Mutations in a minibinder against a YCII-related domain-containing protein

The target is a YCII-related domain-containing protein from Gammaproteobacteria.

Target sequence: MLHAVTLTYLRHEEDIARHLDAHKQWLIRGFKEERIIFAGPLSNGSGGYILFHSDNSDSVHHFLKDDPFVEHNVVSVSLVSIEPALCSKDFPEKWSGESKAI

Starting binder, 78 residues: SVLDLTWKEYRALIEEAYEKYKDGTDEEVFNFFYNELLRIAKERDKNGGKLTEDDLALVTMSASYDLAQYRKYKAKQQ

Backbone model:
């Protein structure tokens, strides 16, 4: 199962910067624990996007609670859980679930 | 961490990138941030500048973040 997370900034740049280092450390942990597939800034500058791989959304919610941006109300969180049905041929099998390659 | 920059330090890097590379490619601007952040991380490292794999991941992540913020800054200058 994949989980699409959008983080939307609630604070000004200076307040965001105050928690940014701790947020980056949390992201590094998510990558090292193979929870996060990719992450990046939204192109409109309003926040960030994180794609998770997990068997259930409760695991993602618990990990998100440890994000300093969430803990300090720097962002609001939107989470959408996705059962992967179709994927590109080159999409890594470890994250594709039972999806069918096209 | 070795890259826990203040708002002033962060802003100074963005402004320097603009001054030096406003006509540069995104790759040139990323490399500027990467090299500056790497230098700062080595200077602050308590183990004589021997950065860990986690520290190097932090440099890469920080340079990507700074490039995104640089794009917003540059757009406002135009």
């Amino acid at each position: 199962m994949l989980h699409a997370v959008t983080l939307t900034y609630l604070r000004h740049e200076e307040d965001i910067a105050r928690h940014l280092d701790a947020h980056k450390q949390w992201l590094i942990r998510g990558f090292k624990e193979e929870r996060i597939i990719f992450a990046g800034p939204l192109s409109n500058g309003s926040g960030g996007y994180i794609l998770f791989h997990s068997d259930n959304s409760d695991s993602v919610h618990h990990f998100l609670k440890d994000d300093p941006f969430v803990e300090h109300n720097v962002v609001s969180v939107s989470l959408v859980s996705i059962e992967p049905a179709l994927c590109s041929k080159d999409f890594p099998e470890k994250w594709s679930g039972e999806s069918k390659a096209i | 961490s070795v890259l826990d920059l203040t708002w002033k330090e962060y802003r100074a890097l963005i402004e320097e990138a603009y001054e030096k590379y406003k006509d540069g490619t995104d790759e040139e601007v990323f490399n500027f941030f990467y090299n500056e952040l790497l230098r700062i991380a080595k200077e602050r490292d308590k183990n004589g500048g021997k950065l860990t794999e986690d520290d190097l991941a932090l440099v890469t992540m920080s340079a990507s973040y700074d490039l995104a913020q640089y794009r917003k800054y540059k757009a406002k200058q135009q």

All structures here are computed rather than measured, as is every judgment of whether a mutation strengthens, weakens or preserves binding.

The first trial is Ser62Ala, for which we would expect much weaker binding than for the parent, the best design so far. Ser62, in the binder's third helix, hydrogen-bonds to target Lys24. Alanine lacks the hydroxyl and only grazes the lysine. New contacts form with target Pro41, Ser43 and Gly45, but binder Ser1, Asp4 and Asp54 lose contacts with target Asp21 and Lys32. The hydroxyl may therefore help position the whole binder.

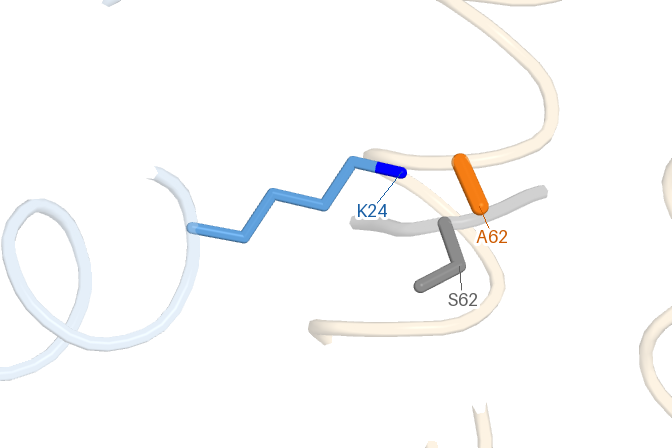
Ser62Ala beside target Lys24, with the old side chain in gray, the new one in orange and target residues in blue. In every panel, a dashed line is a polar contact in that particular model; only those that persist from model to model count as bonds in the text.

Checked in silico, Trp7His+Met61Val looks like a step down. Trp7, in the binder's first helix, rests against target Glu13 and Glu14, which the smaller histidine hardly reaches. Met61, in the third helix, lies against target Lys24, Leu27 and Ile28, and the shorter valine gives up Leu27. Binder Tyr10 gains a hydrogen bond to target Asp21, while binder Ser1 and Asp4 let go of that residue. Both mutations shrink the contact surface, so either could be responsible.

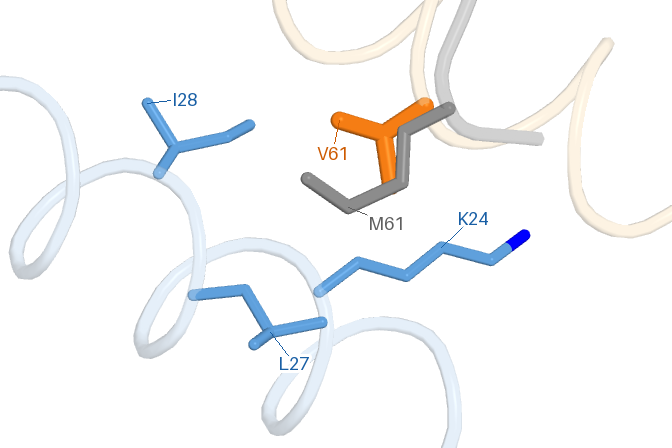
Met61Val with target Lys24, Leu27 and Ile28.

Between the parent and Thr52Ser+Lys76Glu, the better predicted binder is the variant, which becomes the new parent. Binder position 52 lies in a loop and makes no lasting contact with either side chain. Lys76, late in the third helix, brushes target Glu13, whereas the glutamate has no stable partner. Binder Ser1 also loses its backbone hydrogen bond to target Asp21. These contacts do not explain the gain.

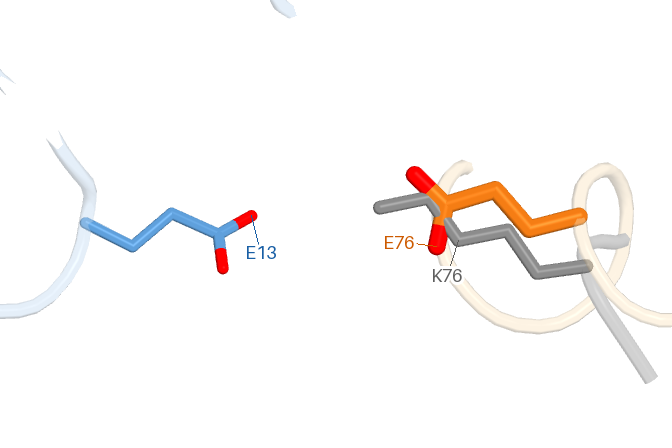
Lys76Glu with target Glu13.

The modelled interaction of Ser62Tyr loses a great deal of strength against the parent. The hydrogen bond from binder Ser62 to target Lys24 is again at stake, and this time no reliable binding arrangement emerges. Tyrosine has a hydroxyl but carries it at the far end of a bulky ring. Together with the alanine result, this suggests that the site needs a hydrogen-bonding group close to the backbone.

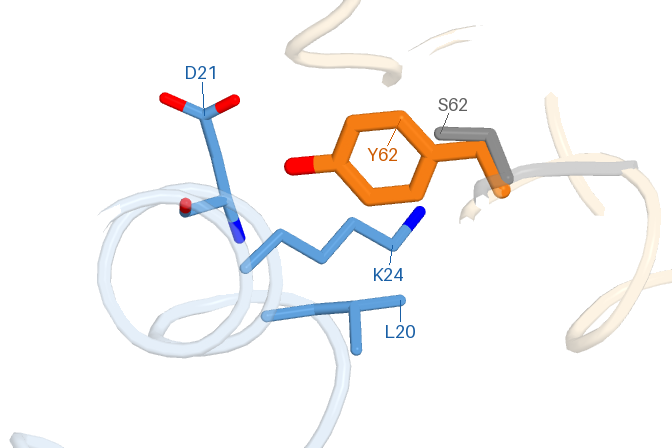
Ser62Tyr, laid onto the earlier design's pose, with target Leu20, Asp21 and Lys24.

Should the binder carry Asp66Ser, its affinity is predicted to rise, and the mutation is carried forward. Neither side chain at this third-helix position holds a contact with the target. Elsewhere, binder Ser1 regains its backbone hydrogen bond to target Asp21, binder Leu3 forms one with target Lys24, and binder Asp54 settles against target Ile28, although binder Trp7 leaves target Ala17. The benefit seems indirect, perhaps a small adjustment in how the binder sits.

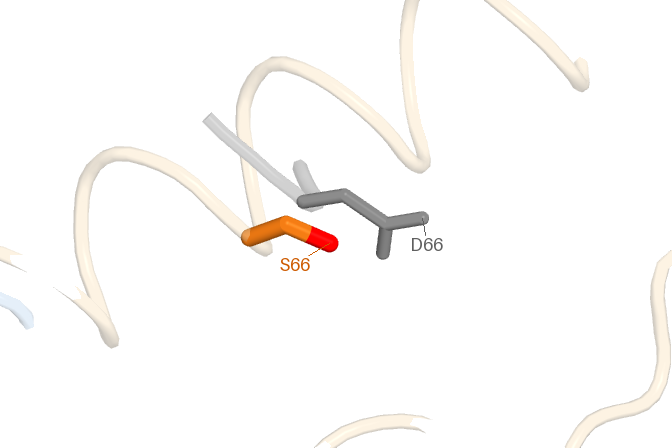
Asp66Ser, with no target residue close enough to be drawn.

For Asp4Met, we would expect weaker binding than for the parent. Asp4, in the binder's N-terminal loop, touches target Asp21, an apparently unfavorable pairing of negative charges. Methionine removes the repulsion and keeps the contact, but the backbone hydrogen bonds from binder Ser1 and Leu3 to target Asp21 and Lys24 disappear. The aspartate may help shape the loop in a way that outweighs the cost of its charge.

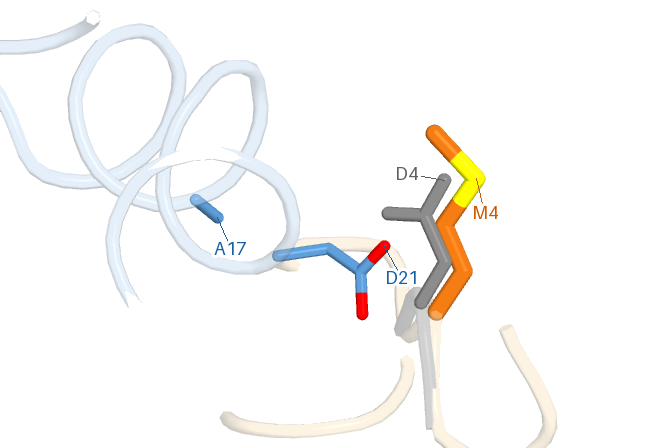
Asp4Met with target Ala17 and Asp21.

In silico, Gln69Leu looks about even with the parent, which is retained. Gln69, in the binder's third helix, hydrogen-bonds to the backbone of target Gly45. Leucine cannot make this bond and only skims the glycine. The bond thus appears dispensable, perhaps because water serves this target loop about as well as the glutamine does.

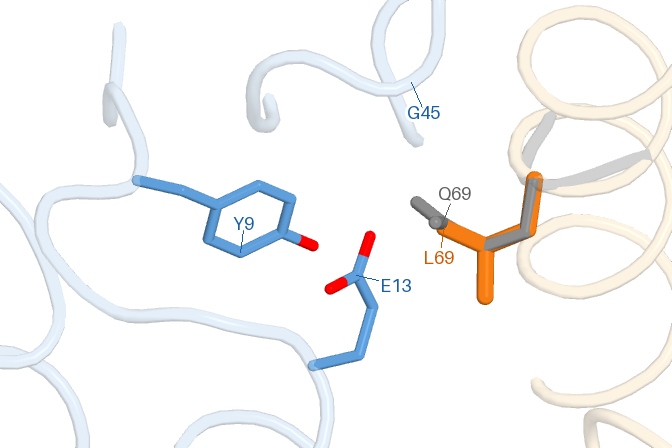
Gln69Leu with target Tyr9, Glu13 and Gly45.

Of the parent and Trp7Lys+Tyr10Leu, the better predicted binder is the parent, by a wide margin. In the binder's first helix, Trp7 covers target Glu13 and Glu14, and Tyr10 leans on target Leu20. With both rings gone, the variant cannot be placed on the target with confidence. Lysine might seem a natural partner for two glutamates, but any attraction fails to rescue this pair of mutations, whose separate effects are unknown.

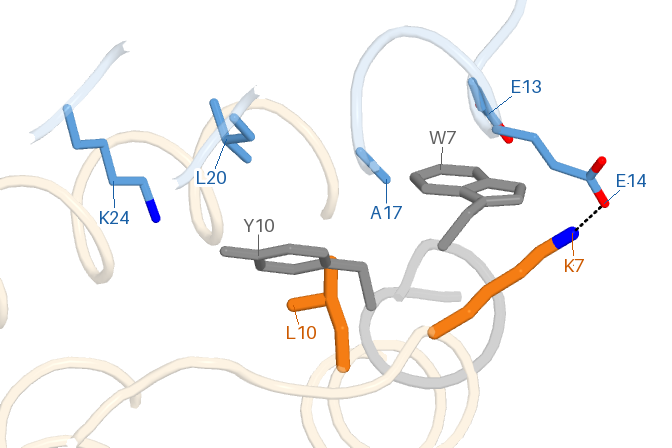
Trp7Lys+Tyr10Leu with target Glu13, Glu14, Ala17, Leu20 and Lys24.

The interaction made by Tyr10Arg is computed to be far weaker than the parent's. The binder gives up its contact with target Leu20 at this position and instead places a positive charge near target Lys24. The backbone hydrogen bond from binder Leu3 to that lysine is lost too. A hydrophobic contact has been exchanged for a likely repulsion, at a target residue on which several parts of the binder converge.

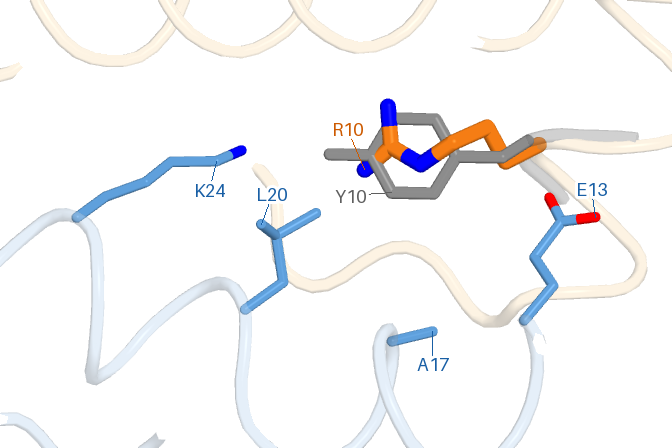
Tyr10Arg with target Glu13, Ala17, Leu20 and Lys24.

If the binder carries Asp4Ser+Trp7Phe, its predicted affinity falls. Serine in the binder's N-terminal loop keeps only a glancing contact with target Asp21. Phenylalanine preserves the tryptophan's contacts with target Glu13 and Glu14, and binder Tyr65 gains one with target Ile16. Since replacing Asp4 alone was also unfavorable, the serine is the likelier cause, though this trial does not isolate it.

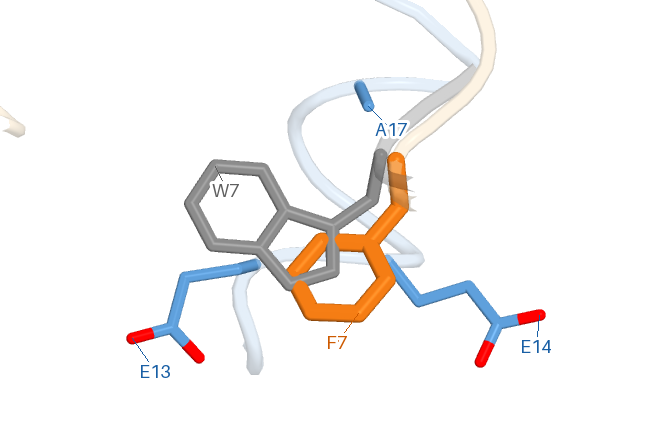
Trp7Phe with target Glu13, Glu14 and Ala17.

We would expect Tyr65Ile+Gln69Leu to bind much more weakly than the parent. In the binder's third helix, Tyr65 lies against target Leu20 and Gln69 bonds to the backbone of target Gly45, whereas the variant yields no convincing complex. Gln69Leu alone made little difference, which points to the change at position 65. Isoleucine is hydrophobic, but its short, branched shape probably cannot fill the space of a flat ring.

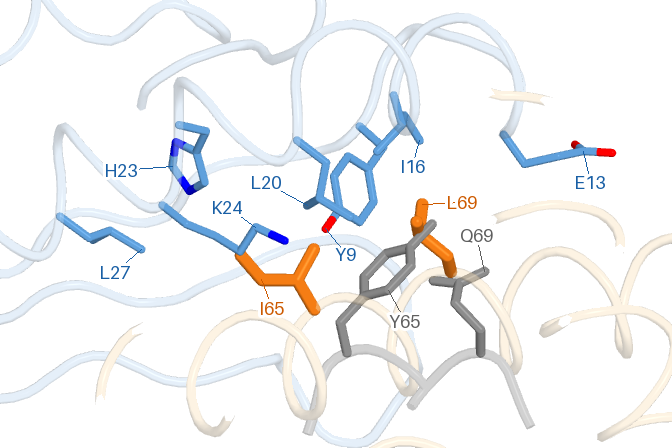
Tyr65Ile+Gln69Leu with target Tyr9, Glu13, Ile16, Leu20, His23, Lys24 and Leu27.

Trp7Phe+Gln69Asn looks, in silico, like a large step down. The mutations alter the binder's contacts with target Glu13 and Glu14 and with target Gly45, and the variant's position on the target is uncertain. Asparagine is shorter than glutamine and less suited to a helix, which may matter. Still, phenylalanine kept its contacts earlier and the Gly45 bond seemed dispensable, so the contacts leave a loss this large unexplained.

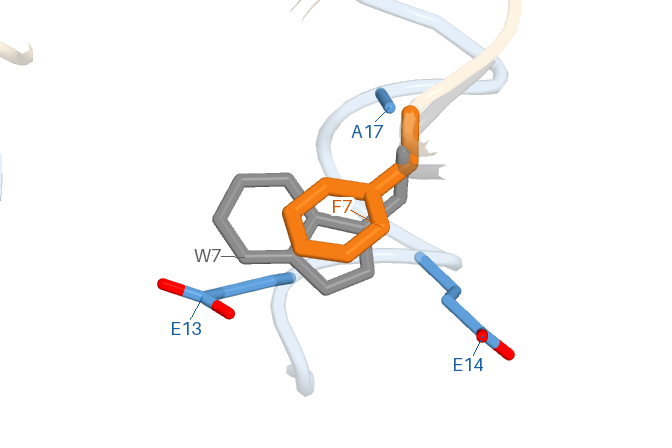
Trp7Phe with target Glu13, Glu14 and Ala17.

Between the parent and Ala68Phe, the parent is predicted to be by far the better binder. Ala68, in the binder's third helix, fits against Pro41 on a target strand. Phenylalanine still touches the proline, but binder Ser1, Leu3 and Asp4 lose contacts with target Asp21 and Lys24. A plausible reading is that the ring acts as a wedge, tilting the binder and loosening a distant part of the interface.

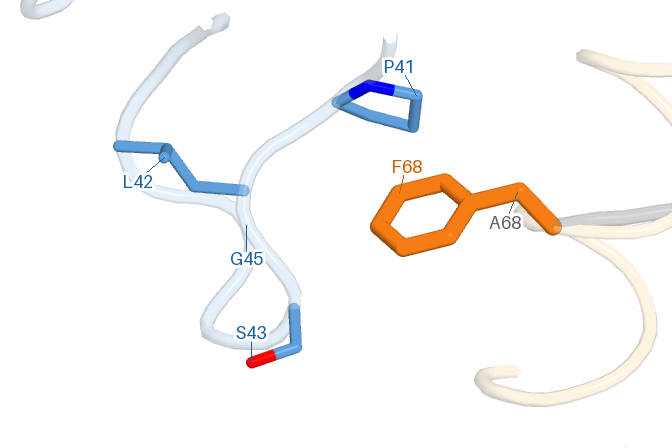
Ala68Phe, with the old binder laid onto the new pose, beside target Pro41, Leu42, Ser43 and Gly45.

The modelled interaction of Ser62Asp+Ala68Glu loses strength against the parent. Binder Asp62 turns the hydrogen bond with target Lys24 into a salt bridge, Glu68 stays against target Pro41, and binder Tyr10 picks up target Ala17. However, binder Gln69 and Arg71 lose their contacts with target Gly45 and Ser43. The larger, charged residue at position 68 may push that target loop away, although the cost of shedding water from either new charge could also contribute.

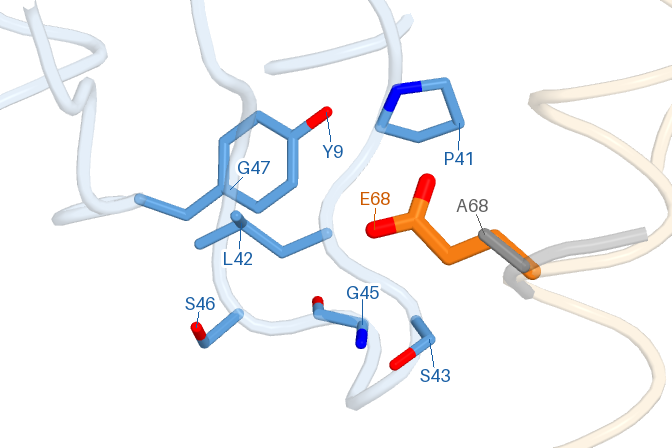
Ala68Glu with target Tyr9, Pro41, Leu42, Ser43, Gly45, Ser46 and Gly47.

Should the binder carry Trp7Phe+Leu58Met, its affinity is expected to rise, and this variant becomes the parent. Binder Phe7 retains target Glu13 and Glu14, while Met58, in the third helix, retains target Lys24 and Ile28. Binder Tyr65 again reaches target Ile16, and binder Arg71 gains a hydrogen bond to the backbone of target Ser43, though binder Glu76 now lies near the like-charged target Glu13. A smaller ring and a more flexible chain may let the surfaces settle together. Trp7Phe also appeared in two unfavorable pairs, so the credit belongs to this combination.

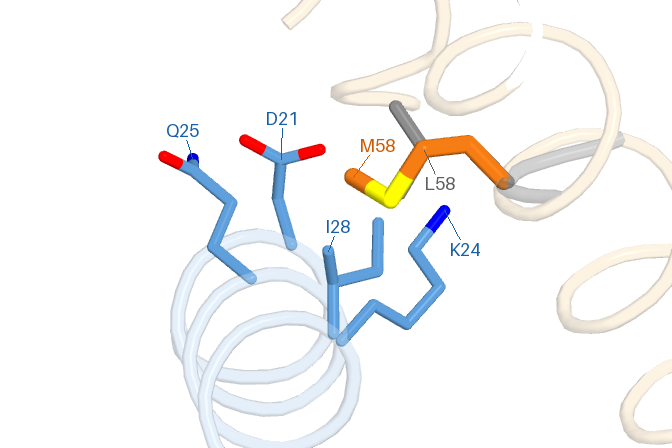
Leu58Met with target Asp21, Lys24, Gln25 and Ile28.

For Tyr10Phe, we would expect weaker binding than for the parent. Both rings at this binder position lie against target Leu20, and no other contact changes, so the contacts do not account for the loss. The missing hydroxyl may suit the polar surroundings or support the binder's own fold.

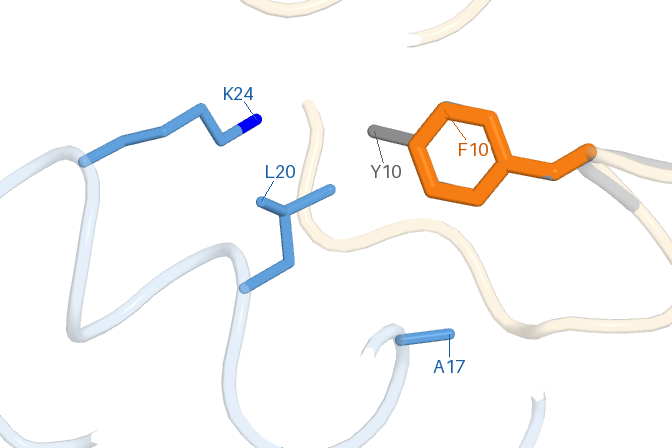
Tyr10Phe with target Ala17, Leu20 and Lys24.

Checked in silico, Ser1Pro+Leu3Gln looks like a poorer binder. In the parent's N-terminal loop, Ser1 hydrogen-bonds to target Asp21 through both side chain and backbone, and Leu3 makes a backbone hydrogen bond with target Lys24. Neither replacement stays in touch with the target. Binder Asp4 instead bonds to the Asp21 backbone and forms a salt bridge with Lys24, and binder Met58 meets Asp21. The loop seems to rearrange, with new contacts that do not repay the old.

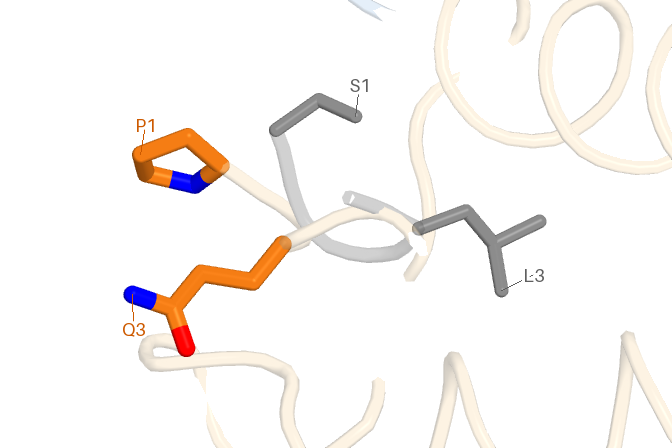
Ser1Pro+Leu3Gln, with the old binder laid onto the new pose and no target residue close enough to be drawn.

Of the parent and Phe7Leu+Arg71Glu, the much better predicted binder is the parent. Leucine at binder position 7 still meets target Glu13 and Glu14. Arg71, in the third helix, lies along target Ser43 and hydrogen-bonds to its backbone, whereas glutamate scarcely reaches it and cannot donate such a bond. Binder Ser1 loses its backbone bond to target Asp21, and binder Glu76 moves away from target Glu13. The charge reversal has the more visible effect, but losing the ring may matter too.

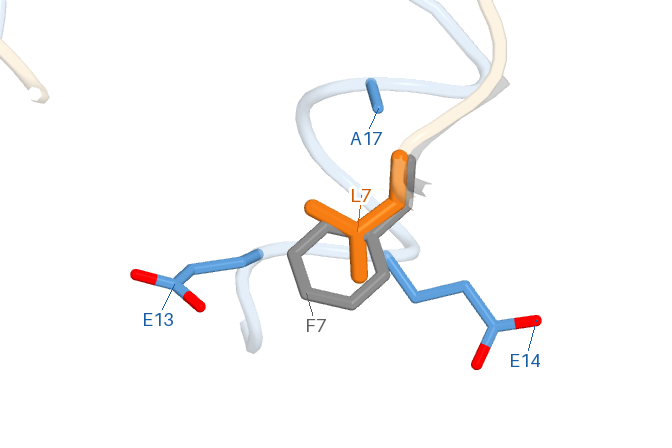
Phe7Leu with target Glu13, Glu14 and Ala17.

The interaction made by Met58Leu+Tyr65Asp is computed to be far weaker than the parent's. Binder Leu58 keeps target Lys24 and Ile28. Binder Asp65 abandons the tyrosine's contacts with target Ile16 and Leu20 for a salt bridge with Lys24. Binder Asp54 and Ala57 gain contacts with target Lys32 and Ile28, but the N-terminal loop loses contacts with target Asp21 and Lys24. Since earlier parents had Leu58, the large loss probably comes mainly from replacing a ring with a charge beside a hydrophobic patch.

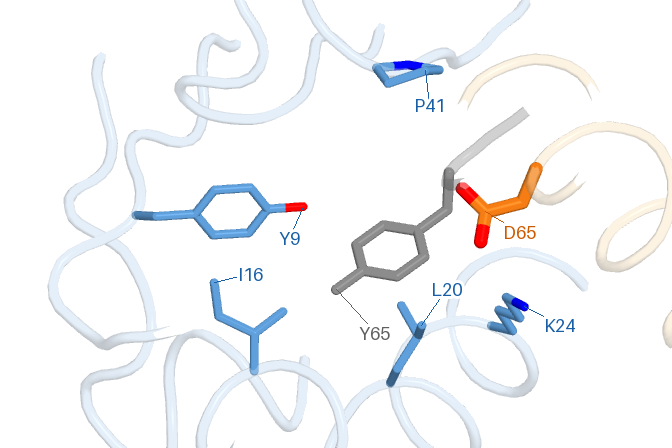
Tyr65Asp with target Tyr9, Ile16, Leu20, Lys24 and Pro41.

The best design overall carries Trp7Phe+Thr52Ser+Leu58Met+Asp66Ser+Lys76Glu. It is predicted to bind far better than the starting design, with a confidently modelled interface.

Final binder: SVLDLTFKEYRALIEEAYEKYKDGTDEEVFNFFYNELLRIAKERDKNGGKLSEDDLAMVTMSASYSLAQYRKYKAEQQ

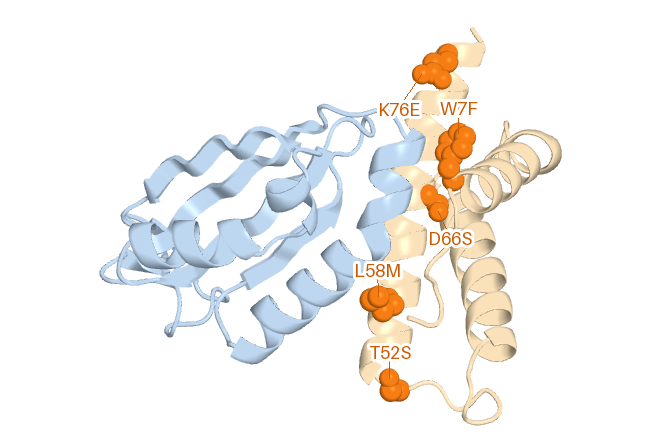
The whole final complex, with the target in pale blue, the binder in pale orange and the side chains that differ from the start as orange spheres.

For this target, the predictions favor a binder that covers the helical surface running from target Glu13 to Lys32. Tyrosines at binder positions 10 and 65 cover target Leu20, with Tyr65 also reaching Ile16. Flexible hydrophobic chains at 58 and 61, both methionine in the best design, lie over target Lys24 and Ile28, with Met61 extending to Leu27. A six-membered aromatic ring suits position 7, against target Glu13 and Glu14, with phenylalanine favored only alongside Met58.

Around these, the predictions favor serine at binder position 62 to hydrogen-bond with target Lys24, a small residue at 68 against target Pro41, and probably arginine at 71 for target Ser43. The N-terminal loop is best left with Ser1, Leu3 and Asp4, facing target Asp21 and Lys24. Position 69 accepts glutamine or leucine, and serine is preferred to aspartate at 66 despite making no direct contact.

The predictions argue against bulk at binder positions 62 and 68, a positive charge at 10, and loss of the ring at 10 or 65. They also give little reason to design by charge alone, since every variant that added a salt bridge to target Lys24 or replaced Asp4 beside target Asp21 is expected to bind less well than its parent.